An arginine on one of the target's helices is the landmark of this site, hydrogen bonding to the backbone of the starting nanobody's CDR3. The target is the sulfate transporter/antisigma-factor antagonist STAS from Spirochaeta thermophila.

Target sequence: METLEIIHYLKDGDKLIFFLPRHLRAVGAYSLFTHAEKLIQEHNPSAILLDLSGTEYIDSTTIGTFLKLRACMLGRQGAFLLANIHPKVARILSDMHLYDYFSRFSDEALSRVREKVLDSVPVIDKRFLAPWYLKETHECLVKAAPALKESFLPLLRALEAKIALSCNQRAGV

Starting nanobody: QVQLQESGGGLVQPGGSLRLSCAASGSVSGISSMGWYRQPPGKQREWVATINSRGFIIYADSVKGRFAISRDNAKNTVYLQMNDLKPEDTAVYYCNAGFRYGTSWGQGTQVTVSS

Co-folded model of the target and the binder:
Amino acid sequence: METLEIIHYLKDGDKLIFFLPRHLRAVGAYSLFTHAEKLIQEHNPSAILLDLSGTEYIDSTTIGTFLKLRACMLGRQGAFLLANIHPKVARILSDMHLYDYFSRFSDEALSRVREKVLDSVPVIDKRFLAPWYLKETHECLVKAAPALKESFLPLLRALEAKIALSCNQRAGV
Amino acid sequence: QVQLQESGGGLVQPGGSLRLSCAASGSVSGISSMGWYRQPPGKQREWVATINSRGFIIYADSVKGRFAISRDNAKNTVYLQMNDLKPEDTAVYYCNAGFRYGTSWGQGTQVTVSS
């Protein structure tokens, strides 16, 4: 699955609003995290809102990304909210035991915000998606929903092995 | 383990006022933010207002200028002063406490705005 849909955003007062695409997976999620982290440092927003009205699928790395961004915002006394969650995504979050973990709301007025001039999240090259990011997002998942631990343990072990090999290669340089 | 108890809901006429309270007990030292959400009849729960541990406040656009959130740190209690109430403010109001790695919800208090 090679086509990446663009994440649009704007700063609306003291809020950052991201409009998520139809499908969001690891590369897009990493791109979102990297750019959102930069914007948080630059603007110190009071809230991040993710508008999911157009989103029909998110993967486990994306959910872990939501958890990382939430932790970042709450660590800065900010807010993190999911808006307009599509039923398919609500089911994904419920199956992961995370639906009630996120602050959620519905707001049709976000469609008028979408009509404004929007910026785009730069897409990161797939080759820069590092195993440490996949490991961190899945560790966040298991911490937030311990019932998932057995499901993700094999992946976490494989990622630990990949990271160890990368560190040995760097040390050998 | 944080327990949240809402109070102050009730029946009020349009244009009226109510003050909601949410008392936090248990392991309260880890609370990063507290807030109010509401669930109108037949709709999804929606955010109303948030207050952080340093007193930063943010409101949903639909309540800005009419509602005021405040916090009494000594009592670990958050308040929502609701003024100029409208029928569309009718909902179950929930208190929420956010932690860096978790969240807790109260059981809710009913607010009904009807003539």

All structures and binding outcomes here are computed, with no experiment behind them. Numbering runs sequentially along each chain, and mutations are always in the binder.

The first candidate is Ser32Leu/Phe99Lys. In CDR1, Ser32 rests on target Leu74 and hydrogen bonds to its backbone, while in CDR3 the Phe99 backbone bonds to the landmark arginine, target Arg70. The pair appears to impair predicted binding severely. No reliable pose emerges, so contacts cannot say which mutation is responsible.

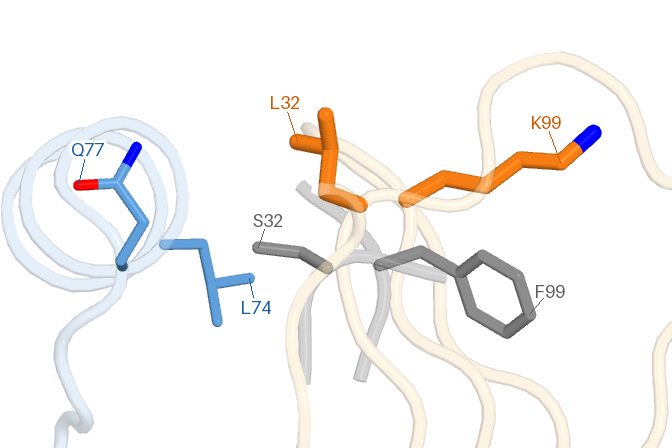
Ser32Leu/Phe99Lys beside target Leu74 and Gln77, with old side chains gray, new ones orange and target residues blue. The close-ups each come from a single predicted structure, whose polar contacts are dashed; only those that persist from model to model count as bonds in the text.

Arg100Tyr/Tyr101Trp changes CDR3 neighbors that both touch target Ala71. Their backbones bond to target Arg70 and Tyr101 respectively, and binder Tyr101 also meets target Lys143. The predicted direction for binding is steeply downward. The placement becomes uncertain, perhaps because the loop cannot accommodate the new rings.

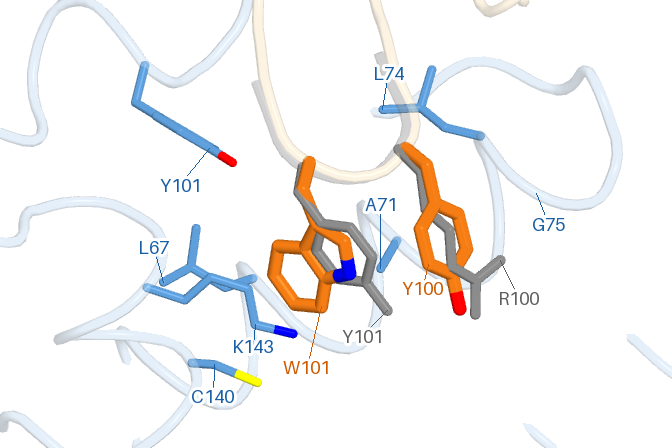
Arg100Tyr/Tyr101Trp near target Ala71, Tyr101 and Lys143.

Asn52Leu/Gly102Phe replaces a CDR2 asparagine bonded to the backbone of target Gln77 and a CDR3 glycine whose backbone bonds to target Arg70 and Tyr101. In silico, it looks like a major downgrade. There is no dependable pose to inspect, though crowding at the glycine and loss of the asparagine's bond are both plausible.

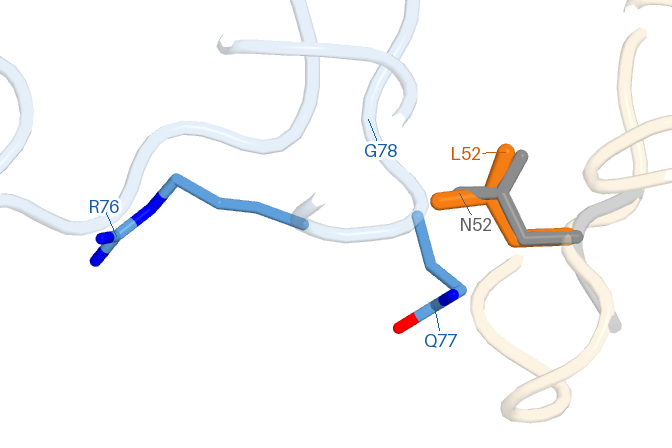
Asn52Leu laid onto the earlier pose, beside target Arg76, Gln77 and Gly78.

Ser32Tyr/Tyr101Arg alters the serine on target Leu74 and the tyrosine against target Ala71 and Lys143. This appears to weaken modelled binding greatly. The complex is too uncertain to separate the two effects.

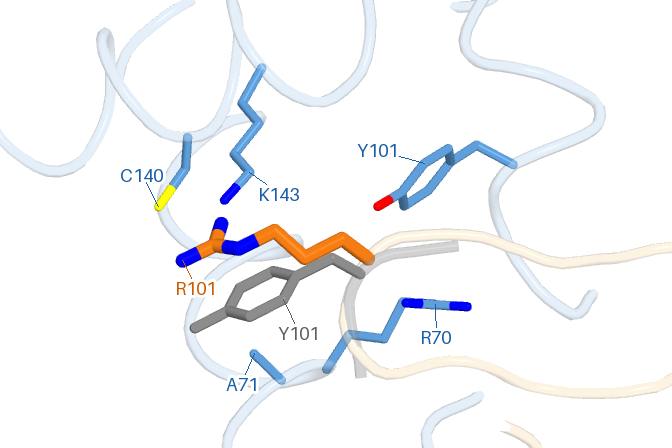
Tyr101Arg near target Arg70, Ala71 and Lys143.

Ser32Ile changes only the serine bonded to target Leu74. Predicted binding heads sharply down, again without a trustworthy pose. Since the leucine and tyrosine candidates also fare badly, limited room at position 32 is a reasonable inference.

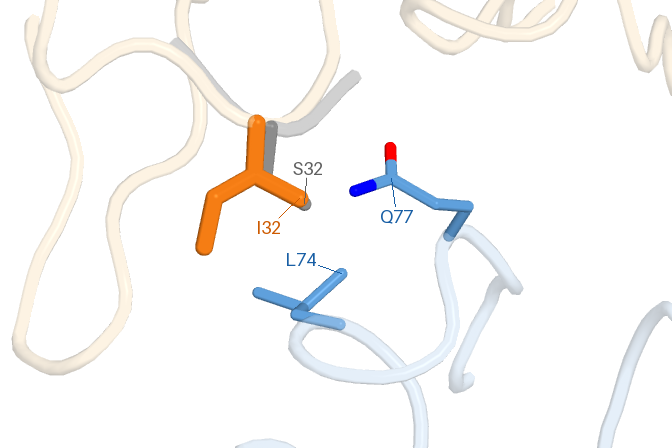
Ser32Ile beside target Leu74 and Gln77.

Phe99Tyr/Thr103Glu involves the phenylalanine whose backbone bonds to target Arg70 and a CDR3 threonine lying against target Tyr101. Computationally it looks like a downgrade, though a milder one. No clear pose results. One possibility is that glutamate sits poorly near target Asp100.

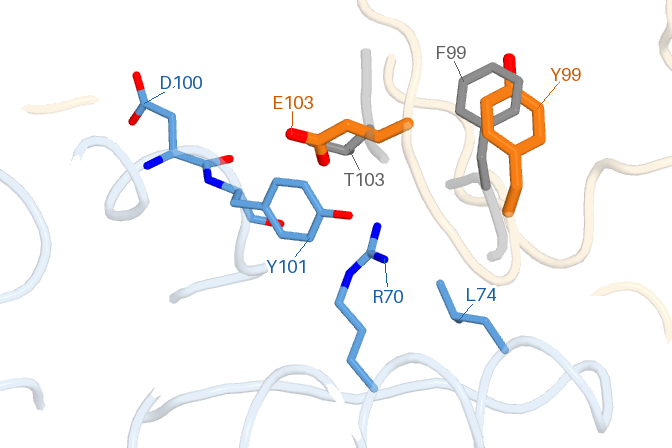
Phe99Tyr/Thr103Glu near target Arg70, Leu74, Asp100 and Tyr101.

Thr103Val swaps a hydroxyl for a methyl on that same threonine against target Tyr101. It appears to improve predicted binding and becomes the best design so far. Valine keeps the contact, and its similar shape and nonpolar surface probably suit the ring. Elsewhere, binder Ser32 gains a bond to the backbone of target Gly78 and framework Arg45 forms a salt bridge with target Asp100, while binder Trp47 leaves target Leu81.

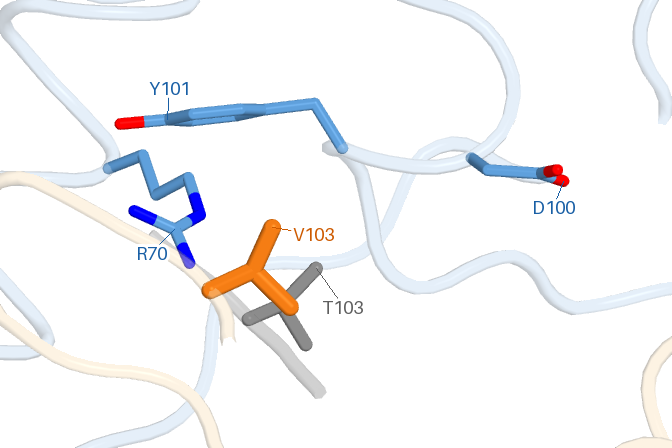
Thr103Val beside target Arg70, Asp100 and Tyr101.

On that background, Asn96Ser/Tyr101Glu changes a CDR3 asparagine that grazes target Asp100 and the tyrosine on target Ala71 and Lys143. The expected direction for binding is far downward. No pose is convincing, so any benefit of placing an acid near the lysine is not evident.

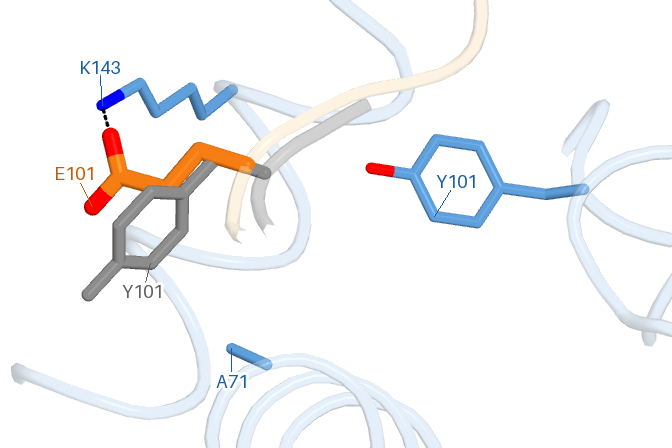
Tyr101Glu near target Ala71, Tyr101 and Lys143.

Phe56Tyr/Tyr101Phe adds one hydroxyl and removes another. Phe56 in CDR2 covers target Lys15, Ala47, Ala79 and Leu81, while binder Tyr101 contacts target Ala71, Lys143 and Tyr101. Modelled together, they look like a large downgrade. Tyr56 trades target Leu81 for Ser46, and Phe101 keeps its packing but loses the backbone bond to target Tyr101. Binder Arg100 gains a bond to target Ala71, but binder Ser32 and Arg54 let go of target Gly78 and Ser46 respectively. A hydroxyl may be unwelcome on the largely nonpolar strand patch, although either mutation could be responsible.

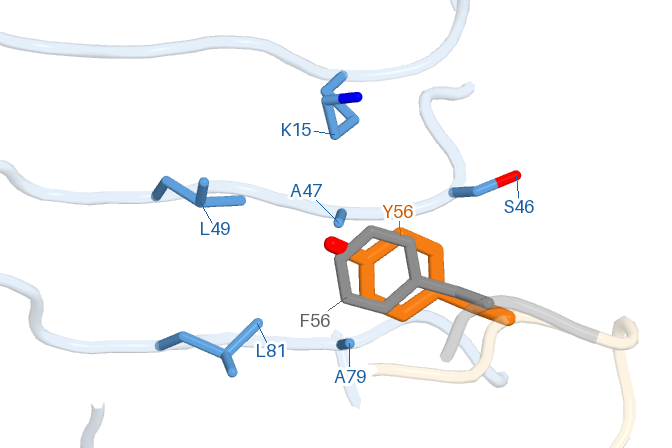
Phe56Tyr among target Lys15, Ser46, Ala47, Ala79 and Leu81.

Ser33Val replaces a CDR1 serine that only brushes target Leu74. It appears to strengthen predicted binding and is kept alongside Thr103Val. Val33 now sits against that leucine, and binder Ser32 reaches target Gln77. Better hydrophobic packing is the likely reason.

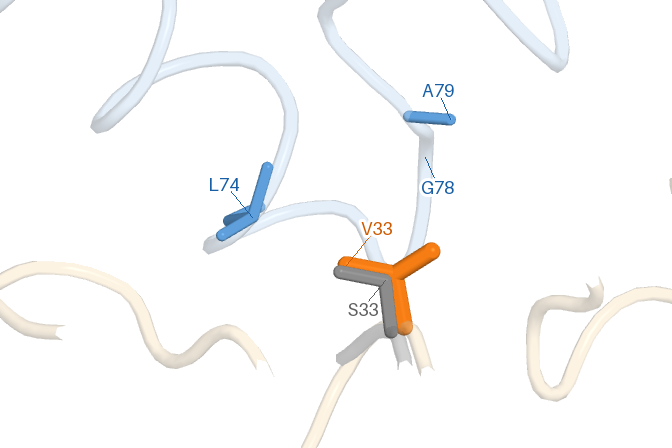
Ser33Val beside target Leu74, Gly78 and Ala79.

Phe56Thr removes the ring that currently lies over target Lys15, Ser46, Ala47 and Ala79. Computed binding moves down from the best design so far. Threonine only skims target Ser46, and binder Ser32 loses its bond to target Gly78. The side chain is probably too short to cover the patch.

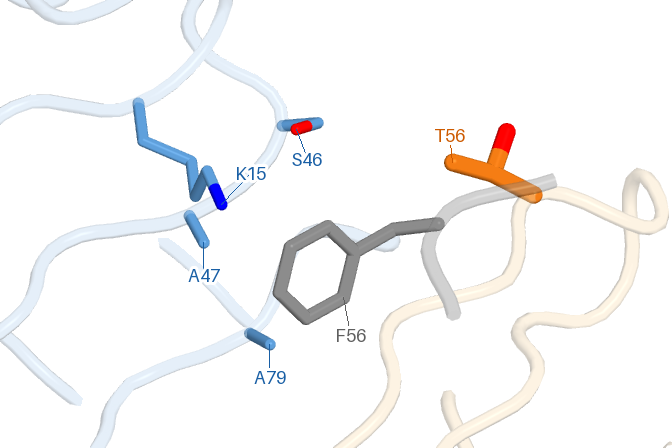
Phe56Thr near target Lys15, Ser46, Ala47 and Ala79.

Ser32Ala/Met34Thr changes the serine that bonds to the backbones of target Leu74 and Gly78, plus a CDR1 methionine with no lasting target contact. In silico it looks like an upgrade, and both mutations carry forward. Ala32 gives up the bonds but still nestles against target Leu74 and Gln77, while Thr34 makes no consistent contact. Binder Tyr37 and Thr50 pick up target Arg104 and Leu81 respectively. Small size may matter more than hydrogen bonding at position 32, though an indirect contribution from Thr34 is possible.

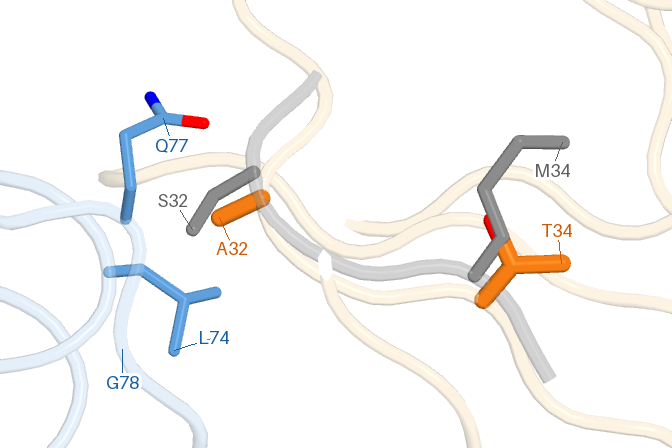
Ser32Ala/Met34Thr with target Leu74, Gln77 and Gly78.

Gly30Ser/Phe56Thr alters a CDR1 glycine lacking any stable target contact and the phenylalanine now on target Lys15, Ala47, Ala79 and Leu81. Predicted binding falls steeply. Ser30 remains unengaged, and Thr56 hydrogen bonds to target Ser46. Binder Tyr37 loses its packing against target Arg104, and binder Arg54 its bonds to target Asn44 and Arg76. As the earlier Phe56Thr result suggests, losing the ring probably costs more than a polar contact returns.

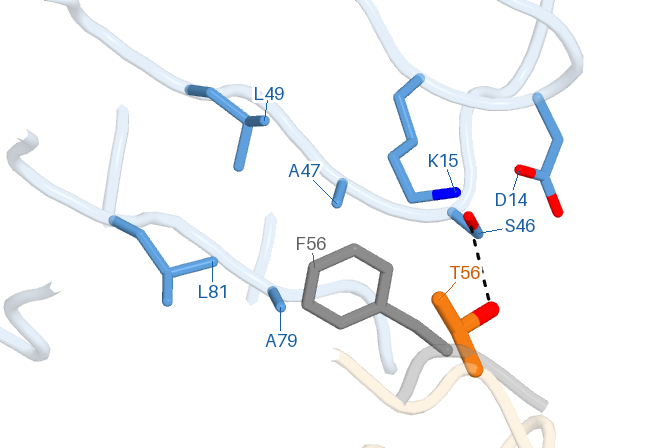
Phe56Thr among target Lys15, Ser46, Ala47, Ala79 and Leu81.

Asn52Gly/Ile58Leu changes two CDR2 residues, the asparagine by now bonded to the backbone of target Ser46 and the isoleucine touching target Phe105. The pair appears to improve modelled binding and is retained. Gly52 has no persistent contact, and Leu58 stays on the phenylalanine. Binder Ser53 gains a bond to the backbone of target Gln77, binder Phe56 reaches target Leu49, and binder Val33 shifts from target Leu74 to Ala79. Binder Tyr37 stops packing against target Arg104, and binder Arg54 loses its bond to target Arg76. Glycine may let the loop settle closer, but neither mutation is tested alone.

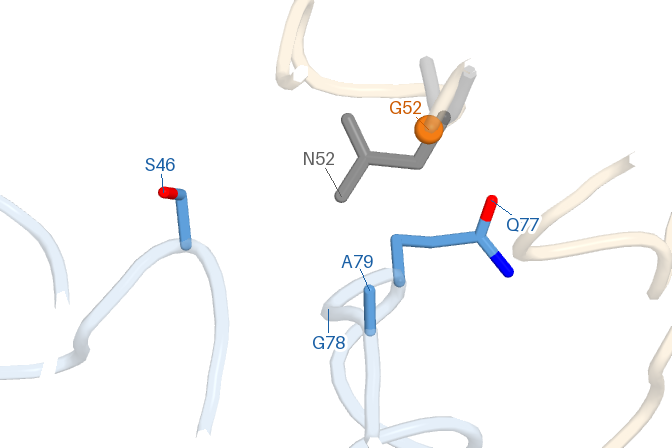
Asn52Gly near target Ser46, Gln77, Gly78 and Ala79.

Arg100Glu reverses the charge of a residue that lies along target Ala71 and Gly75, its backbone bonded to target Arg70. Checked computationally, it looks like a wash, so arginine stays. Glutamate keeps the packing without the backbone bond, suggesting that charge matters little here.

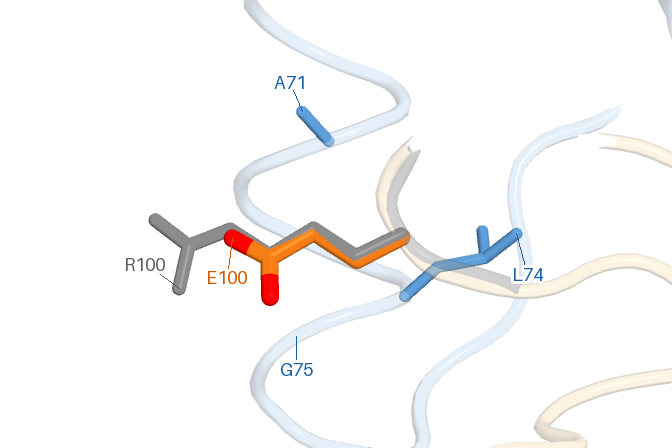
Arg100Glu beside target Ala71, Leu74 and Gly75.

The best design overall is Ser32Ala/Ser33Val/Met34Thr/Asn52Gly/Ile58Leu/Thr103Val. Its interface is confidently modelled, and it is predicted to bind far better than the start.

Final sequence: QVQLQESGGGLVQPGGSLRLSCAASGSVSGIAVTGWYRQPPGKQREWVATIGSRGFILYADSVKGRFAISRDNAKNTVYLQMNDLKPEDTAVYYCNAGFRYGVSWGQGTQVTVSS

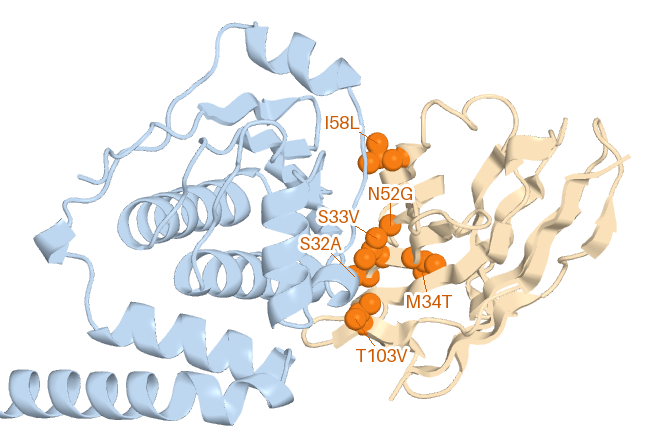
The final complex, with the target pale blue, the binder pale orange and side chains that differ from the start as orange spheres.

Against this target, the predictions favor a CDR3 whose backbone, across positions 99 to 102, hydrogen bonds to target Arg70 and Tyr101, with valine at 103 against the target's ring. They favor phenylalanine at binder 56 over target Ala47, Leu49, Ala79 and Leu81, a small residue at binder 32, and a compact hydrophobe at 33. Around these, binder Ser53 and Arg54 supply hydrogen bonds, binder Trp47 and Leu58 cover target Phe105, and binder Arg45 pairs with target Asp100. Glycine at binder 52 is favored in combination with Leu58.

The predictions argue against bulk at binder 32 and against trading the ring at 56 for a small polar side chain. Keeping binder Phe99, Tyr101 and Gly102 is also prudent, since every candidate that changes them is predicted to bind worse, although each carries a second mutation.